Biochemist: The target is the ascorbate-specific PTS system EIIA component from Bacilli: MLREQLQGNCQFLPMAETWQQAIETAAQPLLQKGIIQPSYIQAMIQNVIDNGNYIIILPKIAMPHARPELGSNGVGISFMKLEQPVLFPKEEPVEQFFVLASDSPDGHLELMADLAEILSDVDLYEMLLNIQTEEALLALVEE

The starting nanobody, numbered sequentially along its chain, is: DVQLQASGGGSVQAGGSLRLSCVASQNIDDFFMTGWYRQVPGSQRERVALIIRIHILYAGSVEGRFTISRDNAKNSIYLQMNNLKPEDSAVYYCRASDGNSYWGQGTQVTVSS

Structural biologist: Every structure here is a prediction, and so is every verdict on whether binding goes up, goes down or holds.

Biochemist: What do F32T, R53V and L57T do to the nanobody?

Structural biologist: Predicted affinity falls sharply. In the parent sequence, CDR1's F32 rests against target I57, L58, A116 and L119. In CDR2, R53 hydrogen-bonds to the target's I57 backbone, and L57 lies against target L109 and E110. Shrinking all three probably removes too much contact, but the variant has no reliable pose to confirm that.

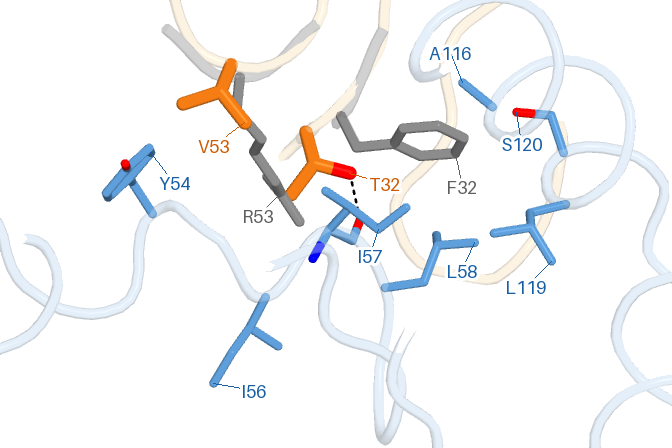
F32T and R53V near target I57, L58, A116 and L119, with old side chains gray, new ones orange and target residues blue. Dashes in these pictures mark polar contacts in a single prediction; the text counts only contacts that most of the models share.

Biochemist: How about F32I with G99Y?

Structural biologist: Predicted binding is essentially unchanged, so the parent sequence stays. Isoleucine keeps target I57 and L58 but loses A116 and L119. In CDR3, tyrosine retains glycine's backbone hydrogen bond to target V122, adds one to D121, and touches P59, V122 and Y125. Gain and loss may cancel.

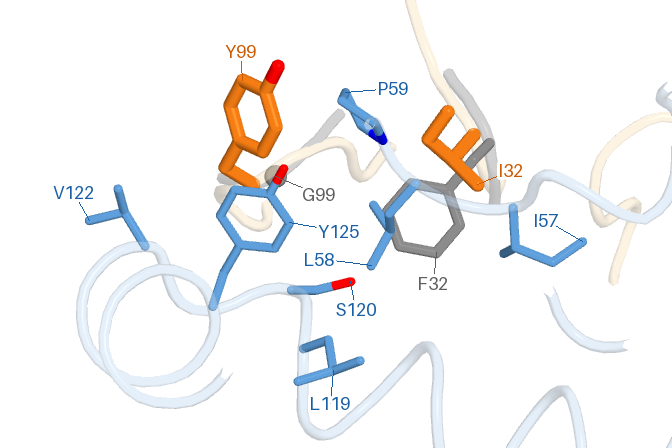
G99Y and F32I with target I57, L58, P59, V122 and Y125.

Biochemist: And F32V with R53M?

Structural biologist: The pair ranks worse. Valine reaches only target I57. Methionine settles against target Y54, I57 and M112, but cannot make arginine's hydrogen bond to the I57 backbone. The added nonpolar contact apparently fails to cover the losses.

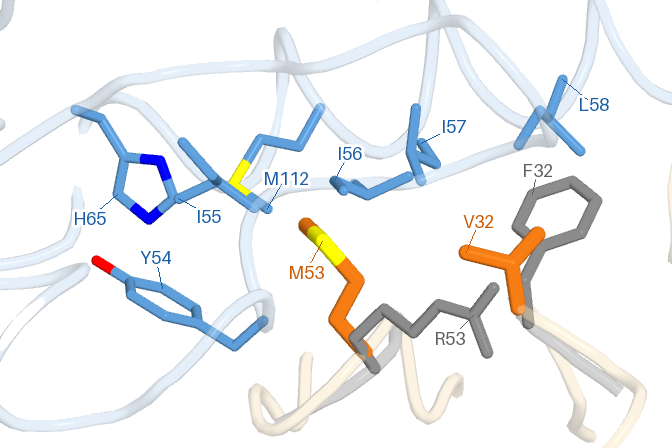
R53M and F32V with target Y54, I57, L58 and M112.

Biochemist: What if F32V is paired with I52V?

Structural biologist: That underperforms badly in silico. CDR2's I52 normally sits against M112, A113 and A116 on a target helix. Trimming it along with F32 plausibly leaves the hydrophobic center underfilled, though the variant cannot be placed with confidence.

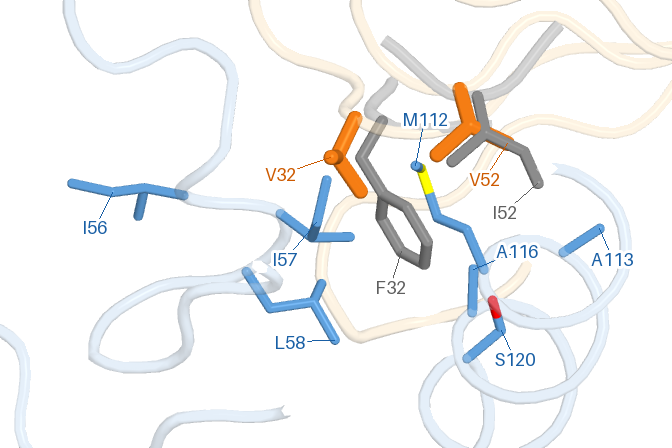
F32V and I52V near target I57, L58, M112, A113 and A116.

Biochemist: The next step combines M33Q and I52Y.

Structural biologist: Predicted binding is greatly reduced, again without a trustworthy pose. CDR1's M33 only grazes target A116, E117 and S120 in the parent sequence. Glutamine makes that spot more polar, while tyrosine may be too bulky for the space I52 occupies. Either could be responsible.

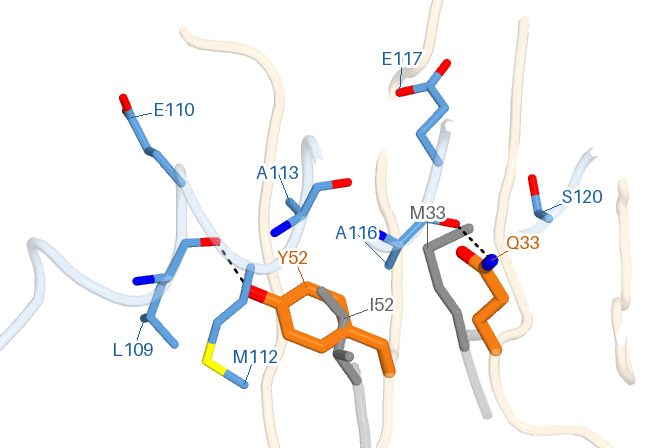
I52Y and M33Q near target M112, A113, A116 and E117.

Biochemist: What comes of H55D and D98N?

Structural biologist: Predicted affinity rises, and this becomes the parent sequence. In CDR2, aspartate keeps histidine's hydrogen bond to target H65 and its contact with L109, while giving up packing against H65 and M112. A carboxylate may be a better partner for that histidine. Binder residue 98 just brushes target L58 in either form, but removing its charge could matter on this acidic target. Elsewhere, binder M33 gains target E117, and binder I54 gains target N51.

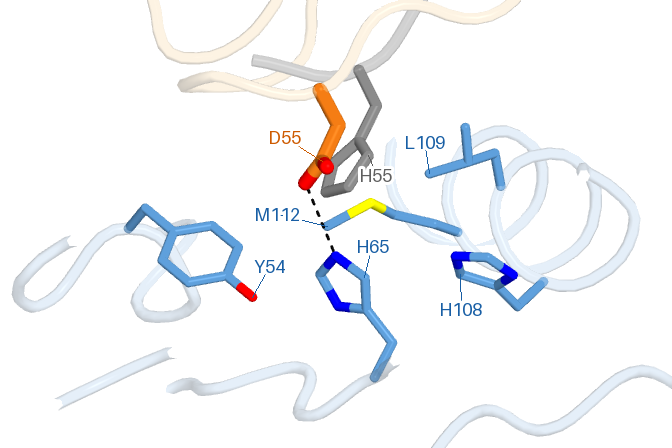
H55D with target H65, L109 and M112.

Biochemist: From that parent, what about F32L and I54H?

Structural biologist: They rank far worse. Leucine leaves target I57 and L58, touching A116, L119 and S120 instead. Histidine at CDR2 position 54 keeps target Y54 but loses N51. Framework residues Y37 and R47 also stop packing against target E117, which suggests the whole nanobody shifts.

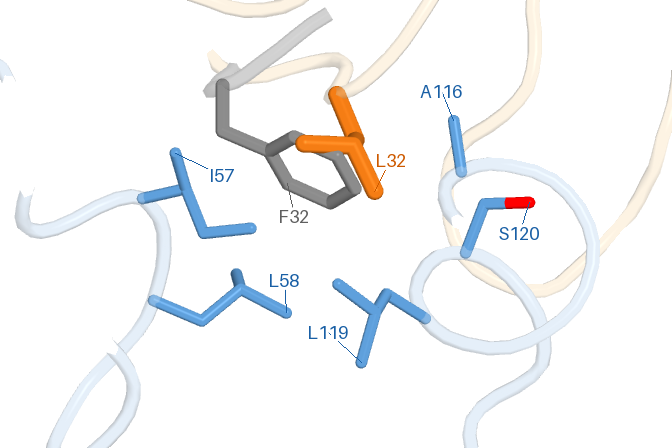
F32L with target I57, L58, A116, L119 and S120.

Biochemist: How do S97L, G99R and N100G fare together in CDR3?

Structural biologist: They rank about level, and are not kept. Leucine trades serine's hydrogen bond to target S120 for packing against E117 and S120. Arginine loses the backbone bond to target V122, but reaches P59 and Y125 and forms a salt bridge with E126. Glycine 100 exchanges contact with target V122 for a backbone bond to S120. The loop seems able to rearrange at little net cost.

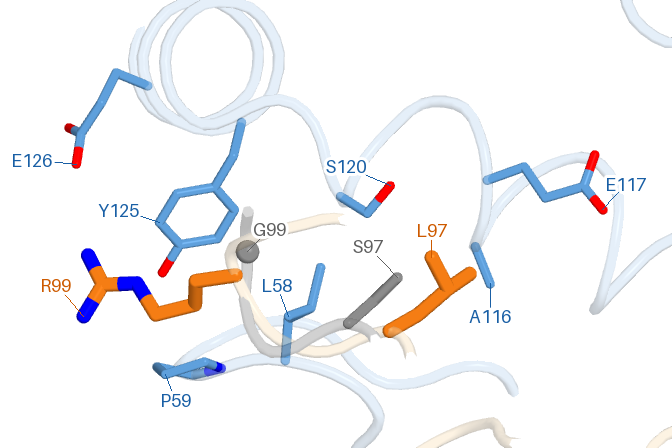
G99R and S97L with target P59, E117, S120, Y125 and E126.

Biochemist: And D55N, I56W and S97D?

Structural biologist: Predicted affinity drops steeply. Asparagine loses the hydrogen bond to target H65 and moves from L109 to M112. Binder I56 hardly meets target L109, and tryptophan there finds no lasting partner. Aspartate 97 preserves the bond to target S120, but brings negative charge near E117, which may be unfavorable. The replacements cannot be judged separately.

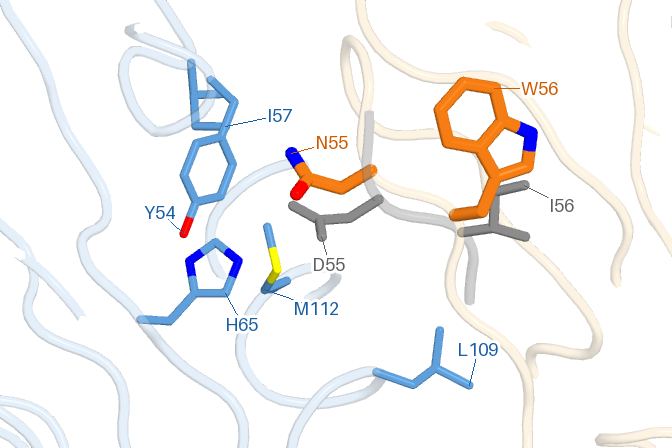
D55N and I56W with target H65, L109 and M112.

Biochemist: What happens with I54L and L57K?

Structural biologist: The variant underperforms by a wide margin in silico. Leucine 54 touches target N51 and Y54, as isoleucine does. Lysine 57 keeps target L109 but swaps E110 for M112, forming no salt bridge. Placing a charge beside those nonpolar residues may be costly, and binder M33 and R47 also lose packing against target E117.

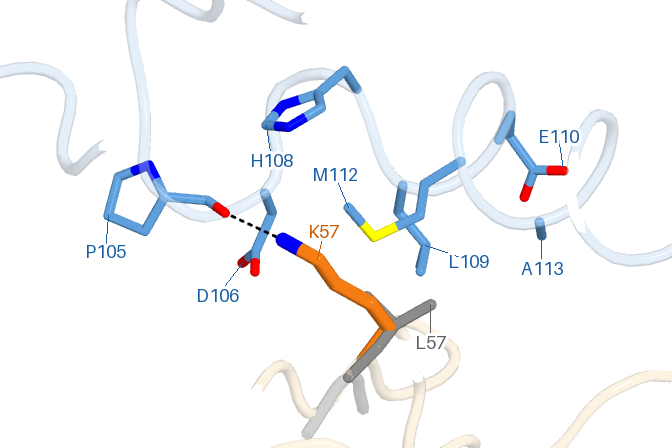
L57K with target L109, E110 and M112.

Biochemist: Take F32L, R53W and G99S.

Structural biologist: Predicted binding is much reduced. Leucine holds target I57 and A116 but misses L58. Tryptophan lies against target Y54 and I57, yet loses the hydrogen bonds that arginine makes in this parent to the I56 and I57 backbone. Serine keeps the backbone bond to target V122 and adds Y125, so I suspect the other two replacements.

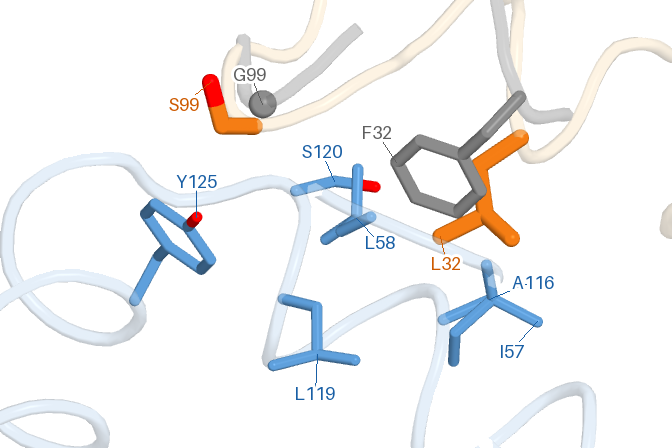
F32L and G99S with target I57, L58, A116 and Y125.

Biochemist: What about I52F, L57I and G99F?

Structural biologist: That step ranks far worse. Phenylalanine 52 keeps target M112, but leaves A113 for I57 and M63. Isoleucine 57 trades target E110 for M112. Phenylalanine 99 gains target L58, P59, V122 and Y125, plus a backbone bond to D121. Since tyrosine makes similar contacts in a variant that holds level, disturbed CDR2 packing is the likelier cause.

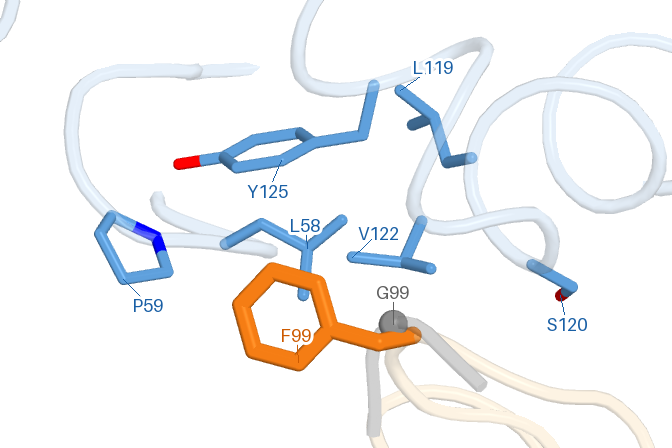
G99F with target L58, P59, V122 and Y125.

Biochemist: How do D55S, G99R and N100D compare with the parent?

Structural biologist: They outperform it in silico, and all three are carried forward. Serine keeps target L109 but loses the bond to H65. Arginine makes backbone bonds to target D121 and V122 and leans on Y125, while aspartate 100 has only a faint hold on V122, where asparagine packs. Binder S101 gains a bond to the target's S120 backbone as binder S97 loses its bond to S120. Better CDR3 backbone pairing may explain the gain.

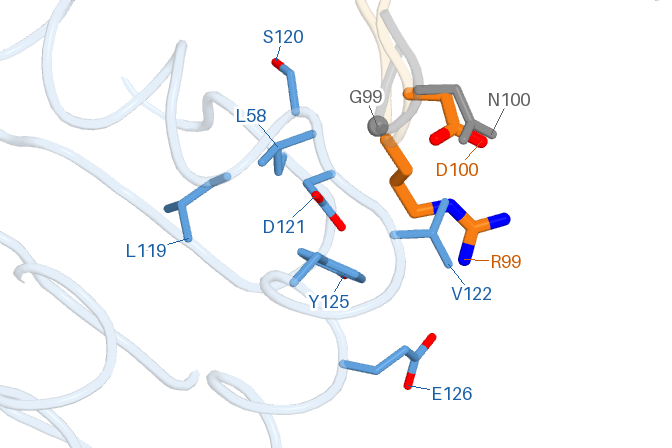
G99R and N100D with target S120, D121, V122 and Y125.

Biochemist: On that background, what do L57N and R95S do?

Structural biologist: Predicted affinity falls a long way, and no dependable pose emerges. Asparagine puts a polar amide where leucine covers target L109 and E110. CDR3's R95 only skims target E117 and S120 in this parent, but forms a salt bridge with E117 in the starting design, so its charge may still help.

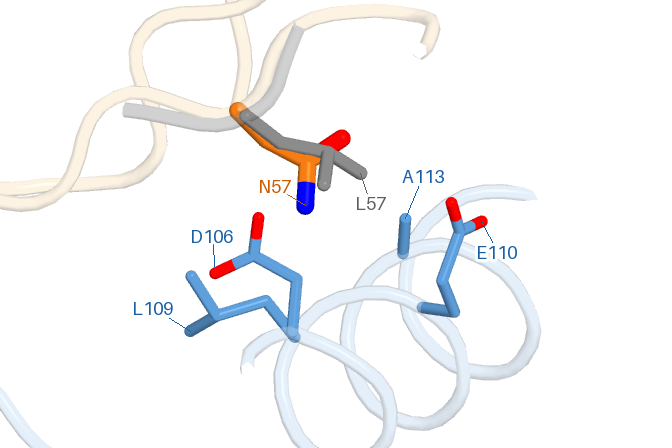
L57N, laid onto the earlier design's pose, with target D106, L109, E110 and A113.

Biochemist: And S55T with S97I?

Structural biologist: The ranking is far worse. Threonine recovers the hydrogen bond to target H65 and touches M112, but leaves L109. Isoleucine presses on target S120, which serine scarcely reaches. Meanwhile, binder M33 loses target A116 and E117, and binder I52 loses target A113. The branched side chains may displace the central contacts, and the H65 bond is evidently not enough.

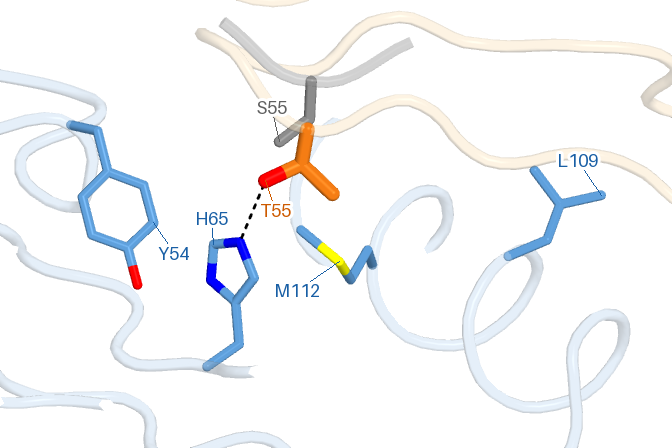
S55T with target Y54, H65, L109 and M112.

Biochemist: What about S55D with R99V?

Structural biologist: Predicted binding is improved, making this the parent sequence. Aspartate restores the bond to target H65, keeps L109 and adds M112. Valine preserves arginine's backbone bonds to target D121 and V122 and its contact with Y125, so those need no long, charged side chain. Binder N98 also gains a backbone bond to target S120. The replacements may share the credit.

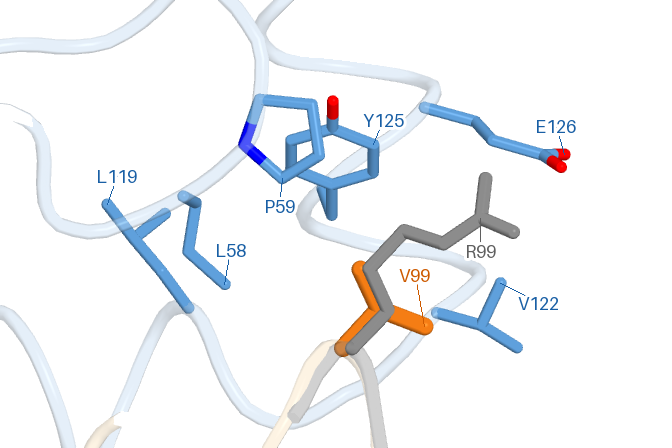
R99V with target L58, P59, V122 and Y125.

Biochemist: How do R53P and S97T turn out?

Structural biologist: They underperform heavily in silico. Proline loses arginine's bonds to the target's I56 and I57 backbone and barely reaches Y54. Threonine, like serine, makes little contact. Binder D55 loses its bond to target H65 and binder I52 loses target A113, suggesting that proline distorts CDR2.

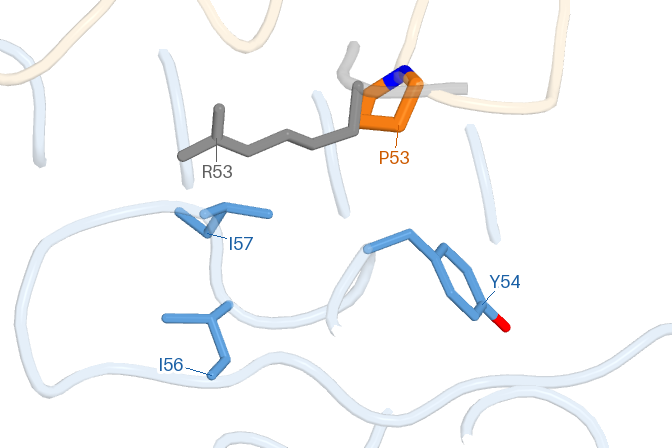
R53P with target Y54, I56 and I57.

Biochemist: Which design comes out best overall?

Structural biologist: The one carrying H55D, D98N, G99V and N100D relative to the start. It ranks far better than the starting design, with a confidently predicted interface. Its sequence is: DVQLQASGGGSVQAGGSLRLSCVASQNIDDFFMTGWYRQVPGSQRERVALIIRIDILYAGSVEGRFTISRDNAKNSIYLQMNNLKPEDSAVYYCRASNVDSYWGQGTQVTVSS

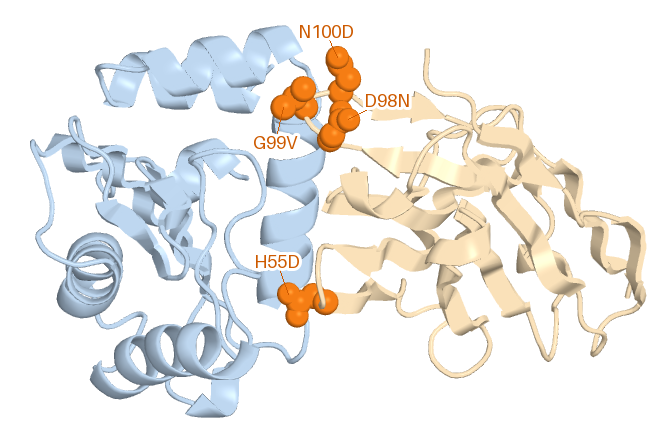
The whole final complex, with the target pale blue, the binder pale orange and side chains that differ from the start as orange spheres.

Biochemist: So what does this target want from a binder?

Structural biologist: The predictions favor a well-fitted hydrophobic center: binder F32 against target I57, L58 and A116, binder I52 against target M112 and A113, and binder L57 against target L109 and E110. Beside it, they favor arginine at 53 to hydrogen-bond to the target backbone, isoleucine at 54 against target N51 and Y54, and aspartate at 55 facing target H65, although that bond is not indispensable.

The target's acidic helix suits positive partners, with binder R47 bridging to target D114 and E117, and binder R95 and Y37 also engaging E117. CDR3 residues 98 to 101 hold target S120 to V122 largely through backbone hydrogen bonds. Position 99 accepts varied side chains, with valine against target Y125 in the best design.

The predictions argue against shrinking F32, resizing I52, replacing R53, or putting polar or branched substitutes at the stem of the CDR2 loop in place of L57. Because every step combines replacements, these preferences are inferred from patterns, and none is established for a residue alone.